User: How can a nanobody grip a site that mixes greasy side chains with charges of both signs? The target is a DUF2750 domain-containing protein from Alteromonadaceae.

Target sequence: MSQVEIIENEFCLQVAANQKLWTIQDEKGIPAPENSEKIRSMPFWSSHELAQAYISNASGYQAFQPLEIDWAVFAEKWAQGIHHDGLCVGLNWLAEQETNVDIEVAELVEKIKAAIKAKDAS

Starting nanobody: EVQLVESGGGLVQPGGSLRLSCAASGGTSILDWWGWFRQAPGKEREFVAAILTIDGSTAYADSVKGRFTISADNSKNTAYLQMNSLKPEDTAVYYCAKLYLNEPGDWGQGTLVTVSS

Here is the predicted structure of the unmutated complex.
């Protein structure tokens, strides 16, 4: 299993379990820096602690605060907006990591739905 | 480009109330948000309150929590700031902004609020 697949699976399992995910915001809003493919990516974390660790350790992010989002609201509203604006989604970014994992929002939503179904069937 | 017009500022005594309005002529993303900011003479502009367009989530500066309430009417493309229990230290020019991601936001011209006995 590739590192990308591991990060995606862990993210999706945590969101399916908690029914929540986190982004970050400051007085200018939610960041969406360009990734290596020149596509803006809005970062999300599968726990408050992971979001807090990023803003504590990443250069230039100390003024941000975690923003908690219910999974249902993400799937119904945020995903639509992210897709409409041509953004992709960053998953559990780490401050010291040279390459972070990004994913298409429609693909992420389908993976989390599948993780929820798997959890409910057990 | 979005044009923003604030209104509702004025002179009020301590303990009084004012309601500020901000009407926008545009804004196309459900990922944007409304912000109210203020700047007193000789001070830096400071955050007051925010409301997200997408779900109505709010945030407030500690100095105004419990006294100020931000709201929005998305059908009228308008945000409001209800200011209660006003204090002299609330005296400032109040700016509304419509902000999107990390991009430069759209800002109004400001409306003066003076709290004085």

Model: It has to cover the nonpolar surface while giving nearby charges partners or access to water. All structures and binding effects here are computed, not measured. Numbering is sequential along each chain, not by an antibody scheme.

User: Binder Ser29 in CDR1 hydrogen-bonds to target Asp85, while Asn102 in CDR3 grazes the target loop around Lys28. What affinity change is expected for S29K+N102F?

Model: A predicted decrease. No reliable pose emerges. Losing the serine's bond or crowding the loop could be responsible.

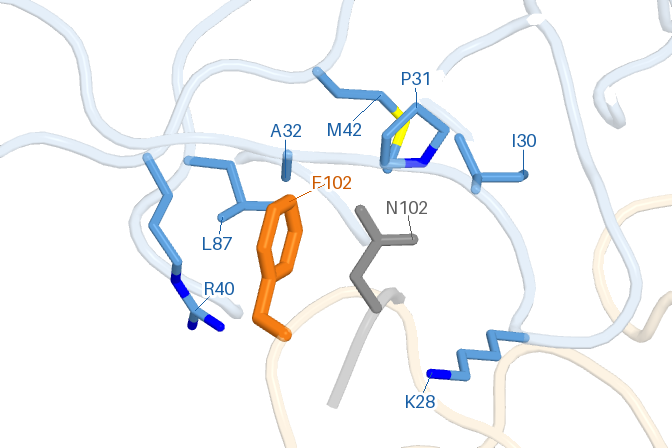
N102F overlaid on the parent's pose, with the old side chain gray, the new one orange and target residues, including Lys28 and Pro31, blue. These views use one predicted model apiece and draw its polar contacts as dashes; the description keeps to bonds found in a majority of the models.

User: Binder Ile54 in CDR2 rests against target Lys77 and Trp78. Pick the word for I54D's predicted binding: stronger or weaker?

Model: Weaker. Its placement is uncertain, but the contact probably depends on nonpolar packing, which aspartate cannot supply despite the nearby positive charge.

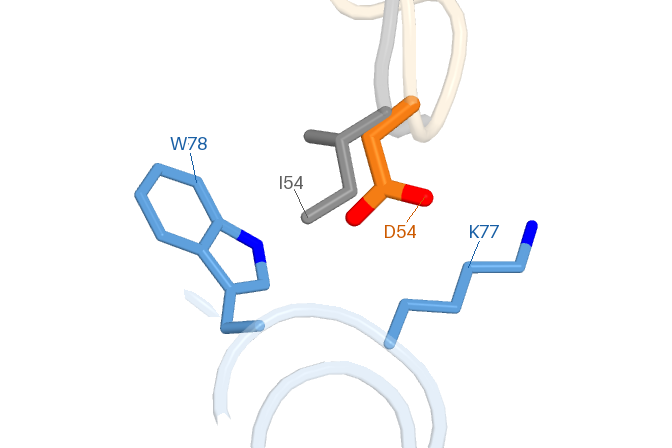
I54D on the parent's pose, beside target Lys77 and Trp78.

User: Binder Ile30 in CDR1 sits against Gly81 in a target helix. Compare I30S with the parent: which is predicted to bind more tightly?

Model: The variant, by far, so it becomes the parent. Ser30 only brushes Gly81, but binder Leu31 gains target Met42, and binder Asp55 now touches and hydrogen-bonds to target Trp78. The smaller residue may let its neighbors settle closer.

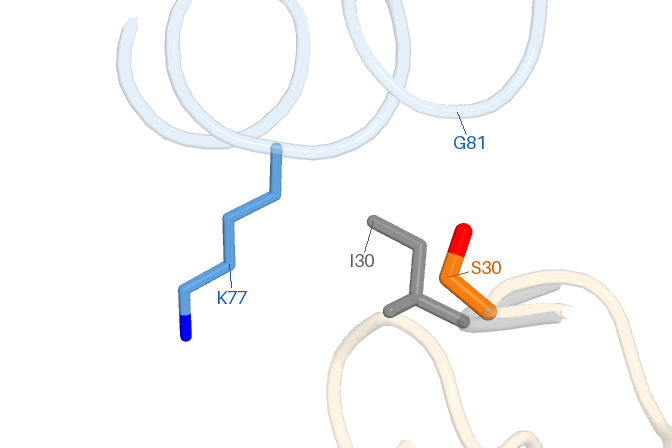
I30S beside target Lys77 and Gly81.

User: Binder Leu31 contacts target Met42, Gly81, Ile82 and Asp85, and binder Leu52 meets target Ile30 and Trp78. Will L31Y+L52Y make the modelled binder engage more strongly?

Model: No, much less strongly, and without a dependable pose. Two larger, hydroxyl-bearing rings may overfill this mostly nonpolar patch, though either alone could be at fault.

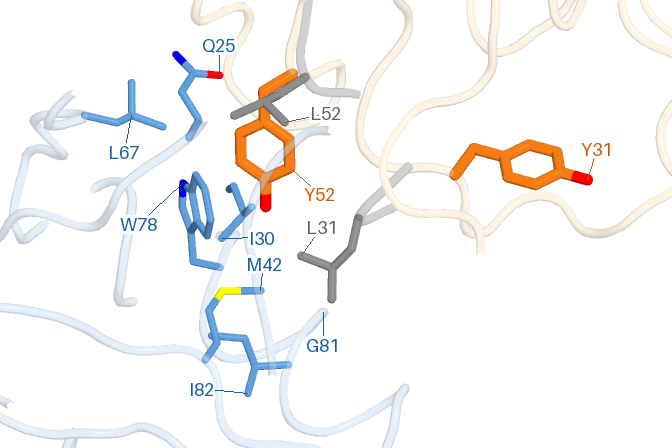
L31Y+L52Y on the parent's pose, near target Met42, Trp78 and Ile82.

User: Binder Glu103 in CDR3 forms a salt bridge with target Arg40. Can you tell me whether E103G improves or worsens predicted binding?

Model: It worsens it greatly. The complex is poorly defined, plausibly because glycine removes the charge pair and loosens the loop.

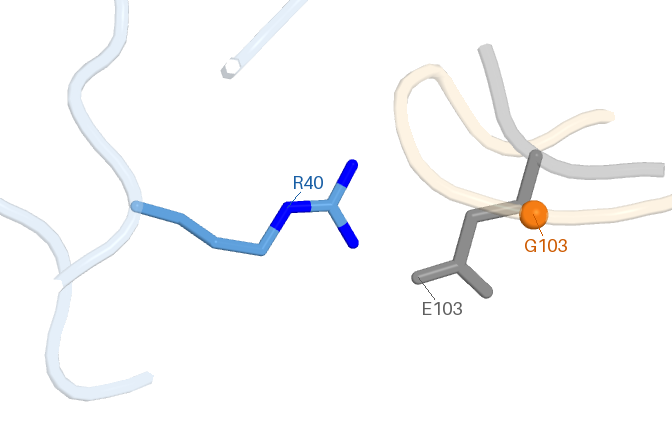
E103G on the parent's pose, beside target Arg40.

User: Binder Tyr100 in CDR3 leans on target Asp85 and hydrogen-bonds to it. What is the expected affinity change for Y100L?

Model: A large predicted decrease. The new contacts are uncertain, but leucine cannot make that bond, which likely matters.

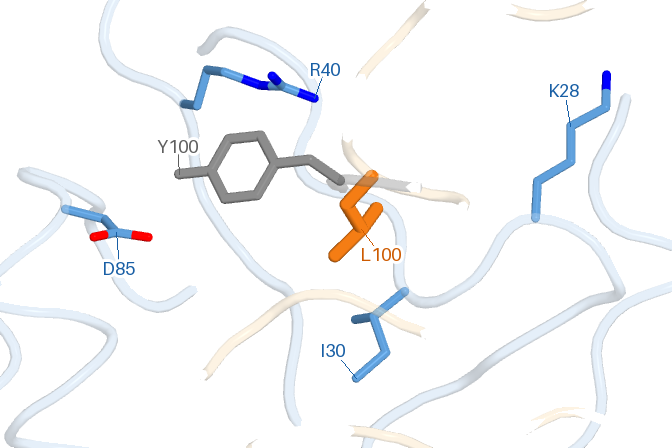
Y100L on the parent's pose, near target Arg40 and Asp85.

User: Binder Asp55 in CDR2 bonds to target Trp78. Binder Leu101 in CDR3 nestles among target Ala32, Arg40 and Leu87, its backbone bonding to Arg40. Is D55L+L101H predicted to be stronger or weaker?

Model: Much weaker, with no trustworthy pose. The pair removes a hydrogen-bond acceptor and puts a polar ring at a greasy contact, and either could hurt.

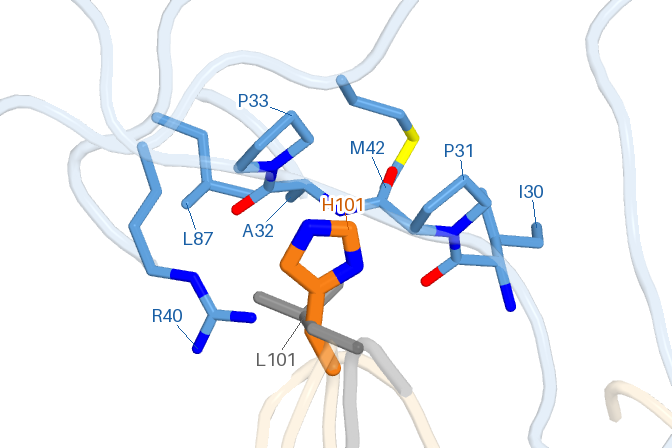
L101H on the parent's pose, among target Ala32, Arg40 and Leu87.

User: Binder Leu99 in CDR3 lies against target Lys28. Which is modelled to bind more tightly, L99D or the parent?

Model: The parent, by a wide margin. The variant cannot be placed reliably. An acid beside lysine looks attractive, but stripping water from it may cost more than the pairing returns.

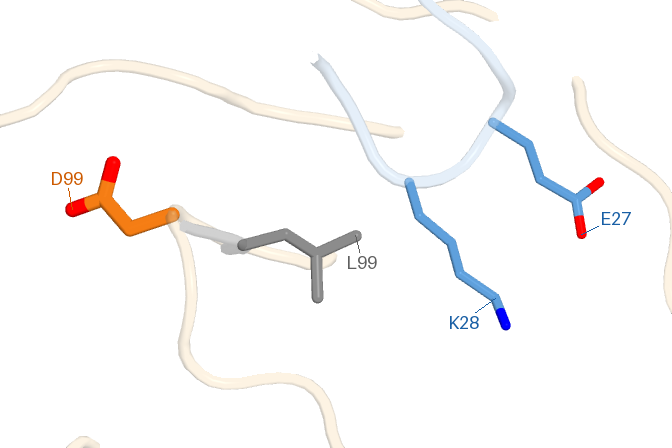
L99D on the parent's pose, beside target Glu27 and Lys28.

User: Binder Ser29 still hydrogen-bonds to target Asp85. Is S29G expected to engage the target more strongly?

Model: No, less strongly. Gly29 makes no lasting contact, and binder Asn102 loses its packing against target Pro31. The missing hydroxyl and a floppier loop may both contribute.

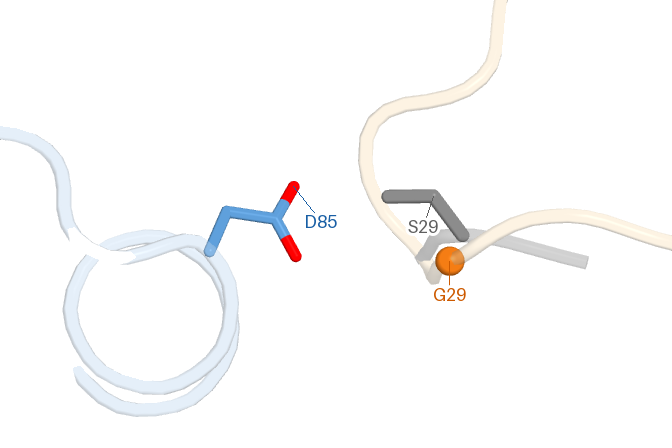
S29G near target Asp85.

User: Binder Ser57 in CDR2 skims target Leu67, and binder Leu101 contacts target Ala32, Arg40 and Leu87. Does S57G+L101P improve or worsen computed binding?

Model: It worsens it sharply, leaving no clear pose. Proline could distort the backbone that bonds to Arg40, although the glycine may share the blame.

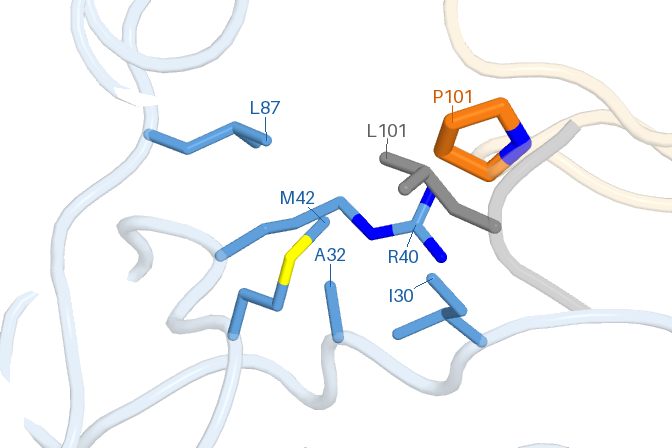
L101P on the parent's pose, among target Ala32, Arg40 and Leu87.

User: Binder Asp55 touches and hydrogen-bonds to target Trp78. What affinity change is expected for D55H?

Model: A steep predicted drop. The geometry is unresolved, but a bulkier, mostly neutral ring probably substitutes poorly for carboxylate as the tryptophan's partner.

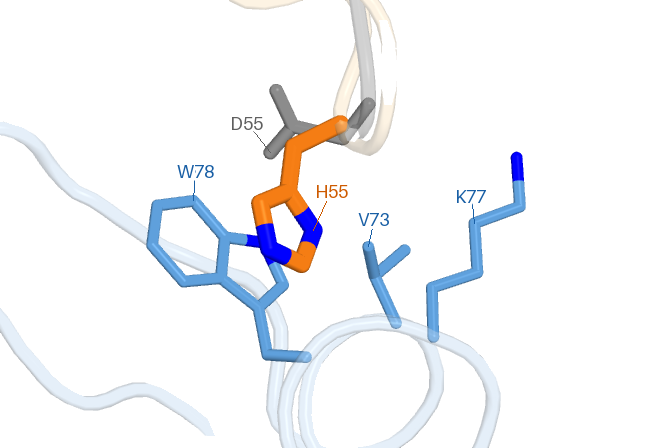
D55H on the parent's pose, near target Val73, Lys77 and Trp78.

User: Binder Ser30 makes only glancing contact with target Gly81. Stronger or weaker: what is the prediction for S30G?

Model: Far weaker, with no settled pose. That faint contact doesn't explain it. Since serine beats both isoleucine and glycine, this position may need smallness without extra backbone freedom.

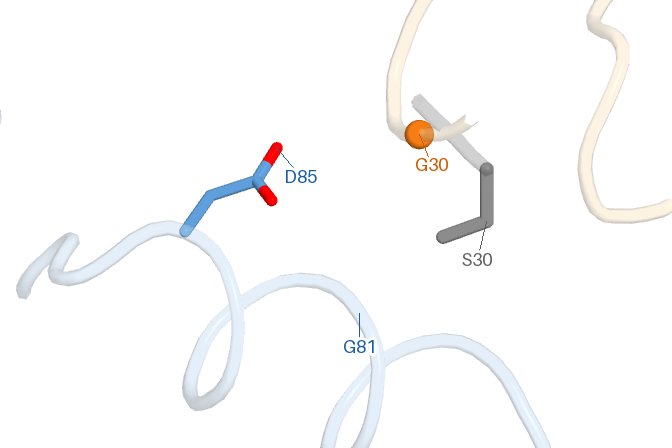
S30G on the parent's pose, near target Gly81 and Asp85.

User: Binder Glu103 pairs with target Arg40. Between E103R and the parent, which has the tighter predicted binding?

Model: The parent, by a long way. No convincing complex emerges, and repulsion from Arg40 is plausible. With glycine also faring badly, the negative charge appears important.

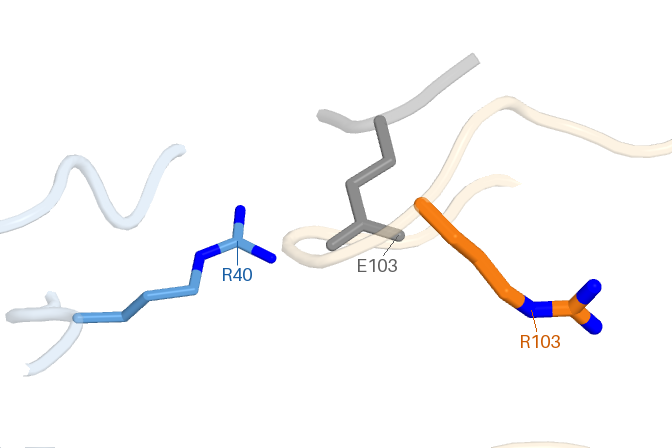
E103R on the parent's pose, beside target Arg40.

User: Binder Trp33 in CDR1 covers target Lys28 and Gly29. Will W33K let the binder engage more strongly in the prediction?

Model: Yes, more strongly, and it joins I30S in the parent. Lys33 hydrogen-bonds to target Gln25 and the backbone of Asp26. Binder Asp55 loses its hold on target Trp78, and binder Asn102 its bond to the target's Lys28 backbone. Even so, a flexible, positive donor seems to suit this polar loop better than a broad ring.

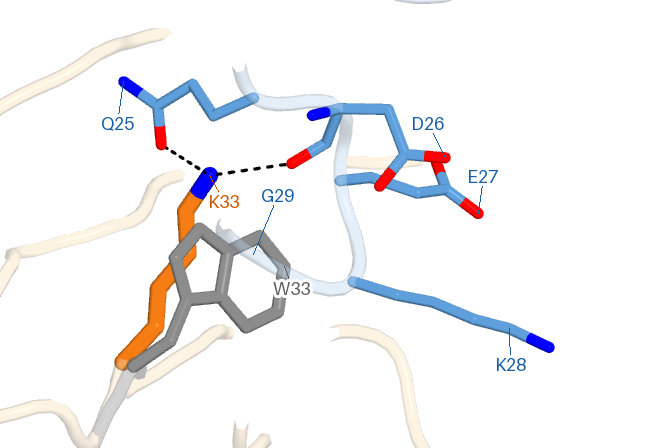
W33K beside target Gln25, Asp26, Glu27, Lys28 and Gly29.

User: Binder Tyr100 still touches and bonds to target Asp85. Can you tell me whether Y100K improves or worsens modelled binding?

Model: It worsens it severely, and the pose is uncertain. Lysine could in principle pair with aspartate, but this result and Y100L suggest that ring and hydroxyl are needed together.

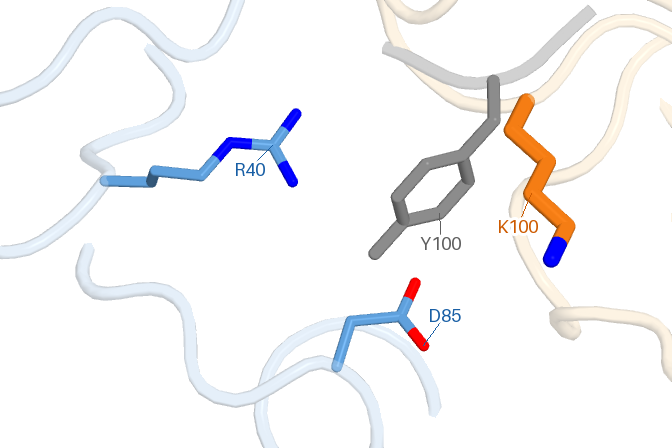
Y100K near target Arg40 and Asp85.

User: Binder Leu31 now contacts target Met42, Trp78, Gly81, Ile82 and Asp85, while binder Leu99 meets target Lys28. What is the expected affinity change for L31F+L99S?

Model: A predicted increase, so both mutations are kept. Phe31 gives up Asp85 but adds target Ile30 and Leu87, and Ser99 still touches Lys28. Binder Ser30 settles against target Gly81 and takes over hydrogen bonding to Asp85 from binder Ser29. Fuller nonpolar packing is a plausible cause, but neither mutation is tested alone.

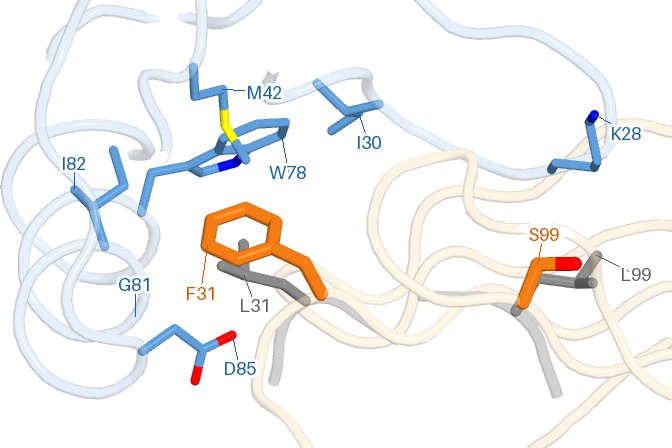
L31F+L99S among target Lys28, Ile30, Met42, Trp78 and Ile82.

User: Which design comes out best overall?

Model: I30S+L31F+W33K+L99S, which has a confidently modelled interface and is predicted to bind far better than the start. In its model, binder Asp55 again bonds to target Trp78, and binder Asn102 bonds to target Asp26 and the Lys28 backbone.

Final sequence: EVQLVESGGGLVQPGGSLRLSCAASGGTSSFDKWGWFRQAPGKEREFVAAILTIDGSTAYADSVKGRFTISADNSKNTAYLQMNSLKPEDTAVYYCAKSYLNEPGDWGQGTLVTVSS

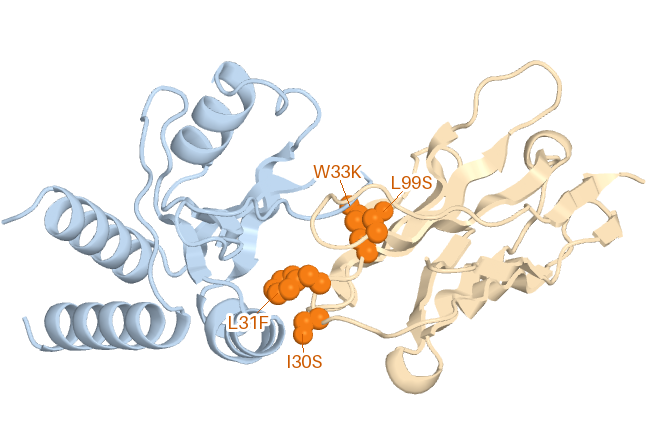
The whole final complex, with the target pale blue, the binder pale orange and side chains that differ from the start as orange spheres.

User: So what does this target want from a binder?

Model: The predictions favor a nonpolar center. Binder Phe31, Leu52 and Ile54 gather around target Trp78, and binder Leu101 lies against target Ala32 and Leu87.

Around that center they favor matched polar partners: an acid at binder position 103 for target Arg40, tyrosine at 100 for target Asp85, aspartate at 55 for target Trp78, and lysine at 33 for target Gln25 and the Asp26 backbone. A small serine suits binder position 30 and is tolerated at 99.

On the binder, they disfavor aspartate at 54 or 99 despite the neighboring target lysines, glycine at 29, 30 or 103, charge reversal at 103, histidine at 55, and leucine or lysine at 100. Tyrosines at 31 and 52, and histidine or proline at 101, also look risky, though that evidence comes only from paired mutations.